The surface this minibinder covers on PqqD, the pyrroloquinoline quinone biosynthesis peptide chaperone from Actinomadura, runs from a group of helices across an exposed strand edge to neighboring strands and loops. Nothing here is measured: every structure and every effect on binding is a model's prediction.

Target sequence: MGDHPGRPGQGAGRAGLQVRRAVVAAGRGRARLRAEVNAAEWRPRIRRGIVLRWDGVRESDILLMPERVVVLNPQAGQILRLCDGTRTAADISTILAERFPNAPVATEVPTFLRRIQDQGWFA

Starting binder: MSAAARRLLEAPFARGFGAIEYRLRRSASGPHSPPRVIARLPDDPEPPAMSLEEFEELMAEYRRRLQ

Computed backbone of the complex, before any changes:
């Protein structure tokens, strides 16, 4: 069993940097901003053409879209049910941290919200 | 929410979200579109497969709710 004596990647080649996310999104203009999201001001809301409902057959939340059904895991469902435009992203994290005190909500909720925004499922 | 559901939510929550997409194919592939996995966590429940009949019923519901 290897311990971690490791030198975690000192000088490992510079492939696969995530740098381009922020820089590319900003370009030269302001971050117009893919809604450079201020967590205290952004109120994510599921797009009007998407319906969130419970599916009793799969015991899962699902999203209904034109010609698609997306079956969600429990975390995705819990977060998305709070995304009705009435709560800031910070509020959503606070609510979920209280409900799930052993979950790493502070990192996972913002990551999730960005992924849903990148999918185009928020208004 | 039961204690079991809470434990499930807390453990997988740490790894992000998972989603499985079903889409109707227009080819001769038959009634089911192959599912497309957007993300899946190690402990995510495996949902029952979706038949064409279920998919069509959900699409009909979708259209009604957007009317």
């Amino acid at each position: 069993m290897g311990d971690h004596p490791g030198r975690p990647g000192q000088g490992a080649g510079r492939a696969g940097l995530q740098v381009r996310r922020a820089v590319v999104a900003a370009g030269r203009g302001r971050a117009r901003l893919r809604a450079e999201v201020n967590a205290a001001e952004w109120r994510p809301r599921i797009r009007r053409g998407i319906v969130l409902r419970w599916d009793g057959v799969r015991e899962s939340d699902i999203l209904l879209m034109p010609e698609r059904v997306v079956v969600l895991n429990p975390q995705a469902g819990q977060i998305l049910r709070l995304c009705d435009g009435t709560r800031t992203a910070a509020d959503i994290s606070t609510i979920l941290a209280e409900r799930f005190p052993n979950a790493p909500v502070a990192t996972e909720v913002p990551t999730f919200l960005r992924r849903i925004q990148d999918q185009g499922w928020f208004a | 929410m039961s204690a079991a559901a809470r434990r499930l939510l807390e453990a997988p929550f740490a790894r992000g979200f998972g989603a499985i997409e079903y889409r109707l194919r227009r080819s001769a592939s038959g009634p089911h579109s192959p599912p497309r996995v957007i993300a899946r966590l190690p402990d995510d429940p495996e949902p029952p497969a979706m038949s064409l009949e279920e998919f069509e019923e959900l699409m009909a519901e979708y259209r009604r709710r957007l009317q």

Each variant alters the binder and is compared with its parent, the best design so far.

## Variant 1: Pro48

Problem: Loop residue Pro48 rests against target Arg58 and hydrogen-bonds to it through the backbone. What does p.Pro48Glu do?

Solution: It ranks worse, with no reliable pose. Proline's rigidity may matter more than an opposite charge near the arginine.

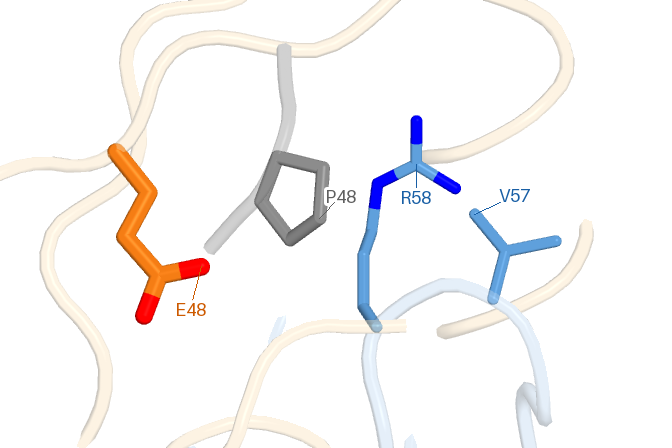
p.Pro48Glu near target Val57 and Arg58, with the old side chain gray, the new orange and target residues blue. Dashes in these pictures mark polar contacts in a single prediction; the text follows the consensus of the predictions, so the two can differ.

## Variant 2: Ser51 and Leu58

Problem: Loop residue Ser51 has no steady contact, while second-helix Leu58 meets target Ile62, Leu64 and Val69. How does p.Ser51Tyr with p.Leu58Ser fare?

Solution: The model finds binding far less likely and cannot place the binder confidently. Losing leucine's hydrophobic packing is a plausible cause, though neither substitution is tested alone.

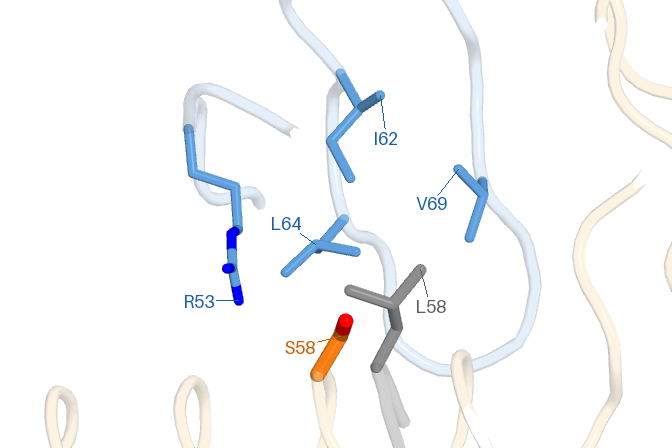
p.Leu58Ser beside target Ile62, Leu64 and Val69.

## Variant 3: Met1

Problem: The binder's terminal Met1 touches target Gln78 and Phe100. What follows from p.Met1Tyr?

Solution: The ranking barely moves, and methionine stays. Tyrosine meets target Arg99 and Phe100 in a shifted pose, apparently an even trade.

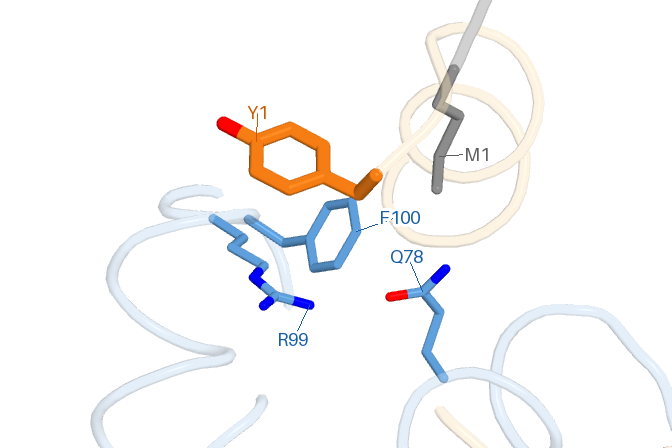
p.Met1Tyr with target Gln78, Arg99 and Phe100.

## Variant 4: Asp44

Problem: Loop residue Asp44 hydrogen-bonds to target Asn73. How does p.Asp44His compare?

Solution: It ranks about the same and is not kept. The pose shifts and histidine finds no steady partner, suggesting that this hydrogen bond is dispensable.

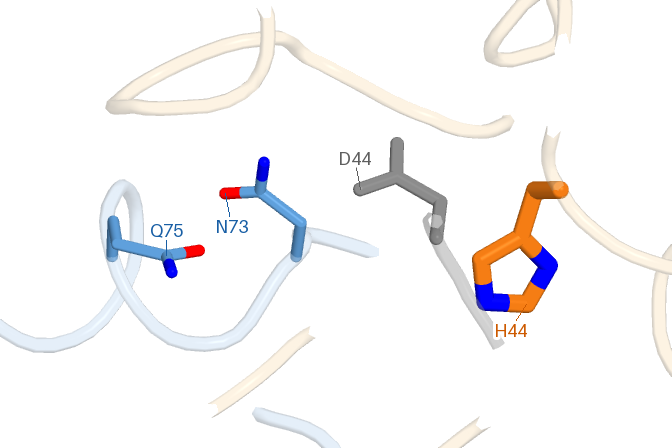
p.Asp44His near target Asn73 and Gln75.

## Variant 5: Met50

Problem: Met50 reaches from a loop to target Arg58 and Val69. What happens with p.Met50Arg?

Solution: The modelled interface deteriorates. In a shifted pose, arginine forms a salt bridge with target Asp55 but leaves Val69 and lies against Arg58. Charge repulsion and lost packing probably outweigh the bridge.

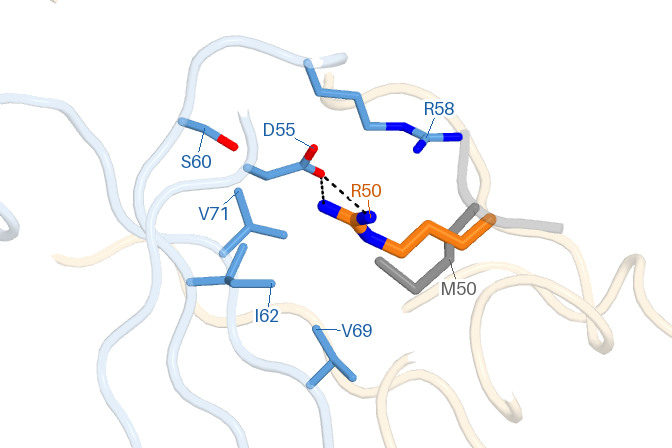
p.Met50Arg among target Asp55, Arg58 and Val69.

## Variant 6: Phe13

Problem: First-helix Phe13 sits among target Gln75, Ile79, Ala103 and Glu108. What comes of p.Phe13Trp?

Solution: The variant ranks far worse and has no trustworthy pose. Tryptophan's larger ring may not fit this pocket.

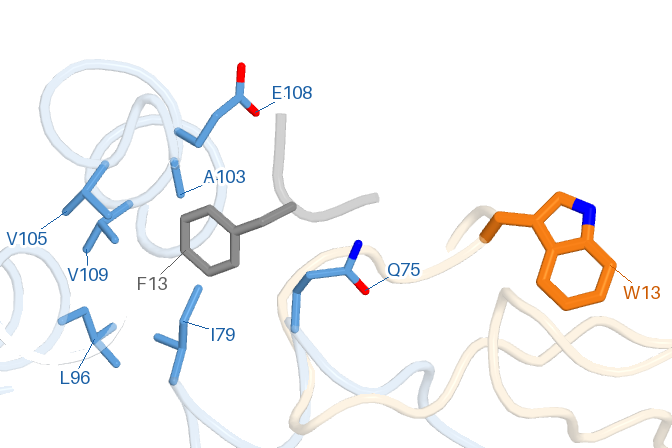
p.Phe13Trp among target Gln75, Ile79, Ala103 and Glu108.

## Variant 7: Ala14

Problem: Ala14, late in the first helix, grazes target Pro104 and Glu108. What does p.Ala14Gly change?

Solution: The modelled interface improves, and glycine is carried forward. It only brushes target Gln75 and Glu108, while the pose shifts: binder Arg65 gains packing on target Arg53, and binder Leu9 and Phe17 lose some. Removing the methyl may let the helix resettle, but the contacts offer no clear explanation.

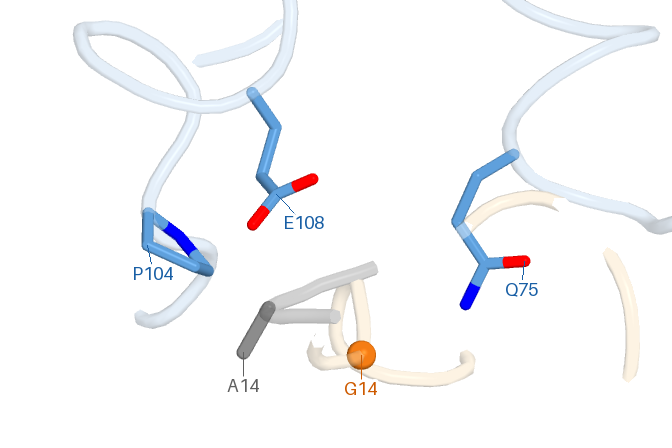
p.Ala14Gly near target Gln75, Pro104 and Glu108.

## Variant 8: Ala19

Problem: First-strand Ala19 lightly touches target Val70, Val71 and Leu72. How does p.Ala19Val fare?

Solution: Binding is less likely, by the model. Valine skims the same residues, but the pose shifts and binder Pro12 loses its hydrogen bond to target Gln75. The extra bulk may displace the strand.

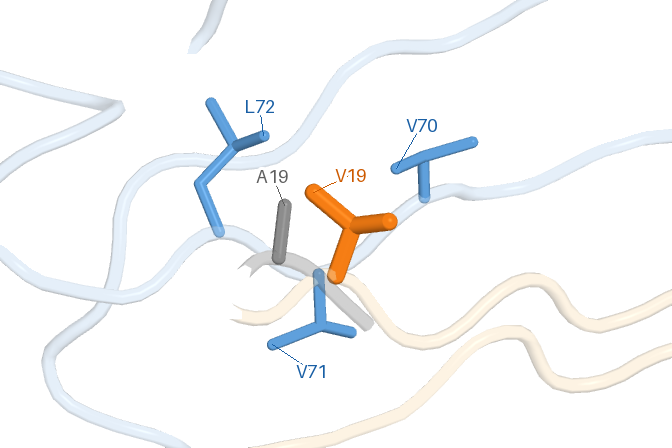
p.Ala19Val beside target Val70, Val71 and Leu72.

## Variant 9: Phe17 and Met50

Problem: Loop residue Phe17 leans on target Phe112, while binder Met50 now only grazes target Arg58 and Val69. What about p.Phe17Leu with p.Met50Ile?

Solution: Together they rank far worse. Isoleucine packs against target Arg58 and Val69, but leucine scarcely reaches Phe112. Lost aromatic packing is a likely culprit, though the effects cannot be separated.

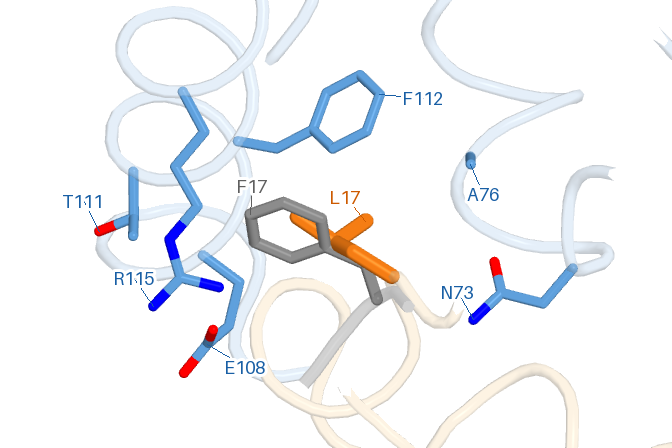
p.Phe17Leu near target Ala76, Phe112 and Arg115.

## Variant 10: Ile20

Problem: First-strand Ile20 pairs backbone to backbone with target Val71. What does p.Ile20Met do?

Solution: It ranks worse, although the backbone hydrogen bond survives. Beta-branched isoleucine may support the strand better than flexible methionine.

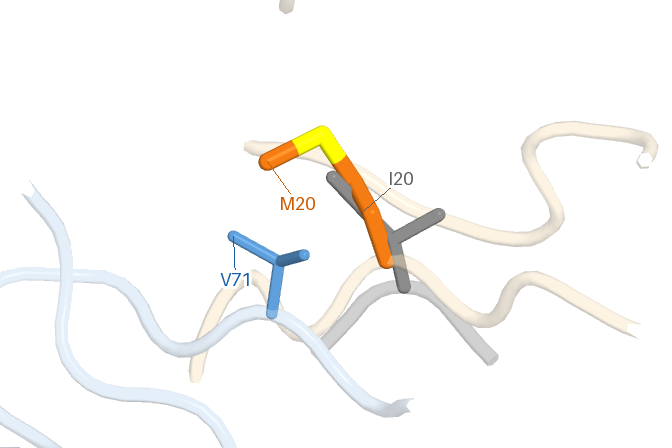
p.Ile20Met beside target Val71.

## Variant 11: Gly16 and Glu21

Problem: Loop residue Gly16 brushes target Asn73, and first-strand Glu21 forms a salt bridge with target Arg68 while touching Val70. What follows from p.Gly16Ala with p.Glu21Gln?

Solution: The modelled interface deteriorates. Alanine's backbone bonds to target Asn73, while glutamine loses the bridge and pairs with target Val71. Binder Phe17 leaves target Phe112. The strand seems to slip, and either substitution could be responsible.

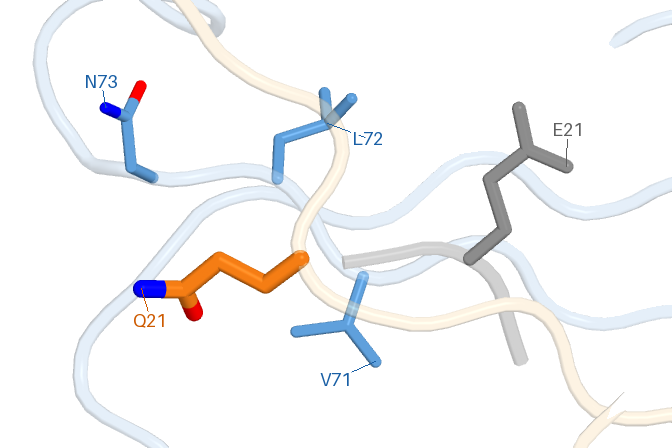
p.Glu21Gln with target Val71, Leu72 and Asn73.

## Variant 12: Leu8

Problem: First-helix Leu8 currently has no steady target contact. How does p.Leu8Ile compare?

Solution: The model finds it less likely to bind. Isoleucine grazes target Gln75 in a shifted pose, and binder Phe13 loses target Ala103. Beta-branching may suit this helix poorly.

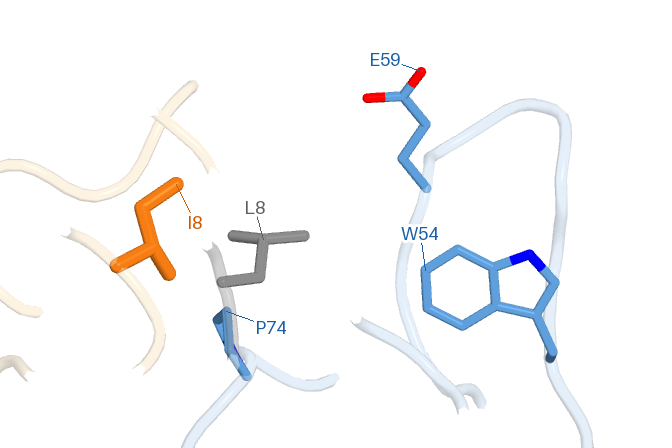
p.Leu8Ile with target Trp54, Glu59 and Pro74.

## Variant 13: Arg15 and Phe17

Problem: Arg15 ends the first helix without a steady partner, and binder Phe17 contacts target Phe112. What comes of p.Arg15Ser with p.Phe17Ile?

Solution: The pair ranks worse. The pose shifts, serine stays unengaged, and isoleucine meets target Ala76, Glu108 and Phe112. Aliphatic packing may not replace the ring, though serine could also contribute.

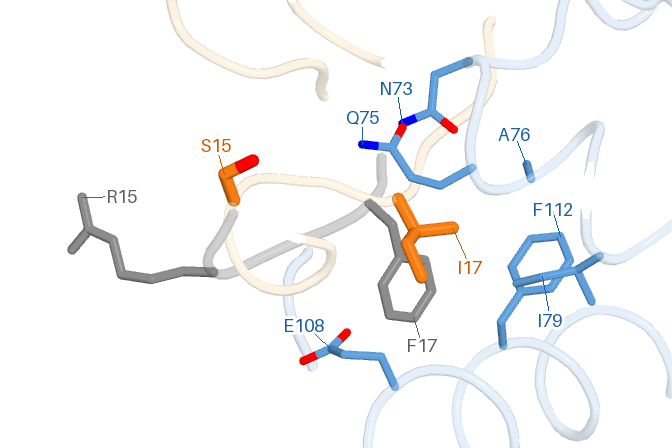
p.Arg15Ser and p.Phe17Ile with target Ala76, Glu108 and Phe112.

## Variant 14: Pro12 and Met50

Problem: First-helix Pro12 hydrogen-bonds through its backbone to target Gln75, and binder Met50 skims target Arg58 and Val69. What do p.Pro12Ala and p.Met50Leu do?

Solution: Binding becomes more likely, by the model, and both are kept. In a shifted pose, alanine retains the bond and adds packing on target Gln75, while leucine settles against Arg58 and Val69. A more regular helix, a snugger hydrophobic fit or both could explain it.

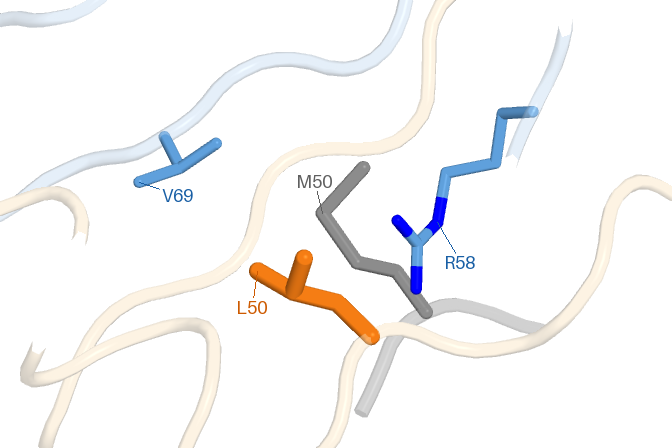
p.Met50Leu beside target Arg58 and Val69.

## Variant 15: Glu10

Problem: First-helix Glu10 lies against target Phe100, Asn102 and Ala103, hydrogen-bonding to Asn102. What happens with p.Glu10Leu?

Solution: It ranks worse. Leucine touches only target Ala103, and its side chain cannot hydrogen-bond, which probably accounts for the drop.

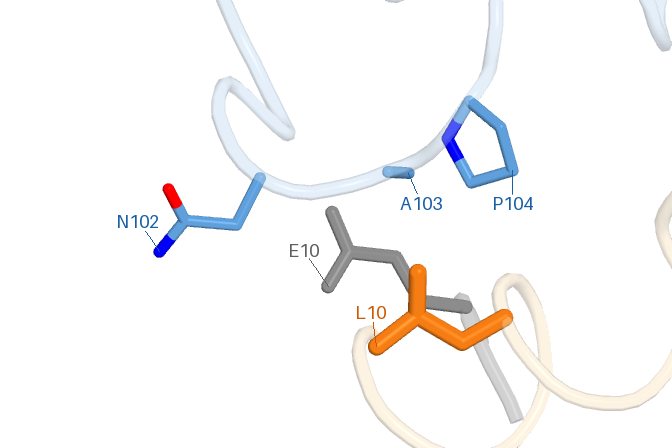
p.Glu10Leu near target Asn102, Ala103 and Pro104.

## Variant 16: Pro34

Problem: Second-strand Pro34 makes no lasting target contact. How does p.Pro34Glu fare?

Solution: It ranks better and is carried forward. Glutamate has no steady partner either, but binder Arg6 gains a hydrogen bond to the backbone of target Arg99, and binder Phe17 trades other contacts for target Arg115. The benefit looks indirect, perhaps because proline suits strands poorly.

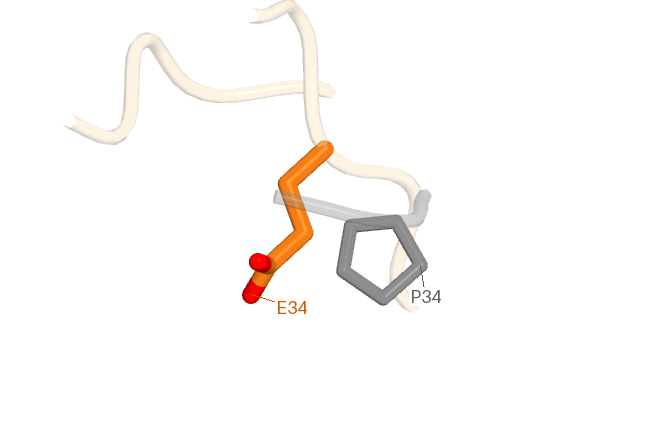
p.Pro34Glu, with no target residue close enough to draw.

## Variant 17: Glu10

Problem: With Glu34 in place, binder Glu10 still touches target Phe100, Asn102 and Ala103, bonding to the Asn102 backbone. What does p.Glu10Leu do here?

Solution: The modelled interface deteriorates. Leucine keeps only target Phe100, and binder Arg6 loses its new bond. Both backgrounds suggest that this target loop favors a polar partner.

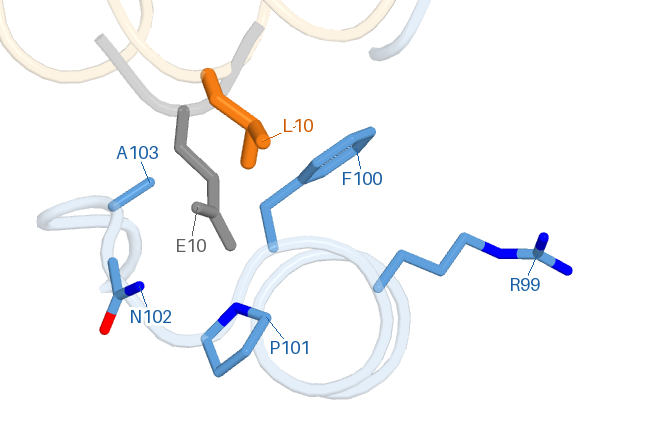
p.Glu10Leu near target Arg99, Phe100 and Asn102.

## What this target wants

The best design overall carries p.Pro12Ala, p.Ala14Gly, p.Pro34Glu and p.Met50Leu. It ranks far better than the start, with a confidently predicted interface.

Final binder: MSAAARRLLEAAFGRGFGAIEYRLRRSASGPHSEPRVIARLPDDPEPPALSLEEFEELMAEYRRRLQ

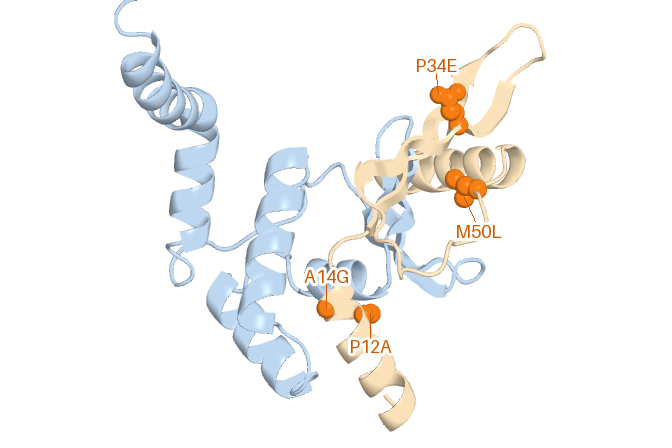
The final complex, with the target pale blue, the binder pale orange and substituted side chains as orange spheres.

At the center, the predictions favor a binder strand paired with the backbone of target Val69, Val71 and Asn73. It does best with small Ala19, beta-branched Ile20 and, probably, acidic Glu21 facing target Arg68.

Against the target's helices, they favor phenylalanine at binder position 13 and, judging from paired substitutions, at 17. Nearby, binder position 10 prefers a hydrogen-bonding side chain, and 14 prefers glycine to alanine. On the other flank, binder leucines 50 and 58 appear to suit the hydrophobic patch around target Val69.

The predictions argue against extra bulk at binder positions 13 and 19, positive charge at 50 and, tentatively, a small polar residue at 58. Proline depends on its setting: the modelled design benefits from keeping it in the loop at 48, but from replacing it in the strand at 34 and possibly the helix at 12.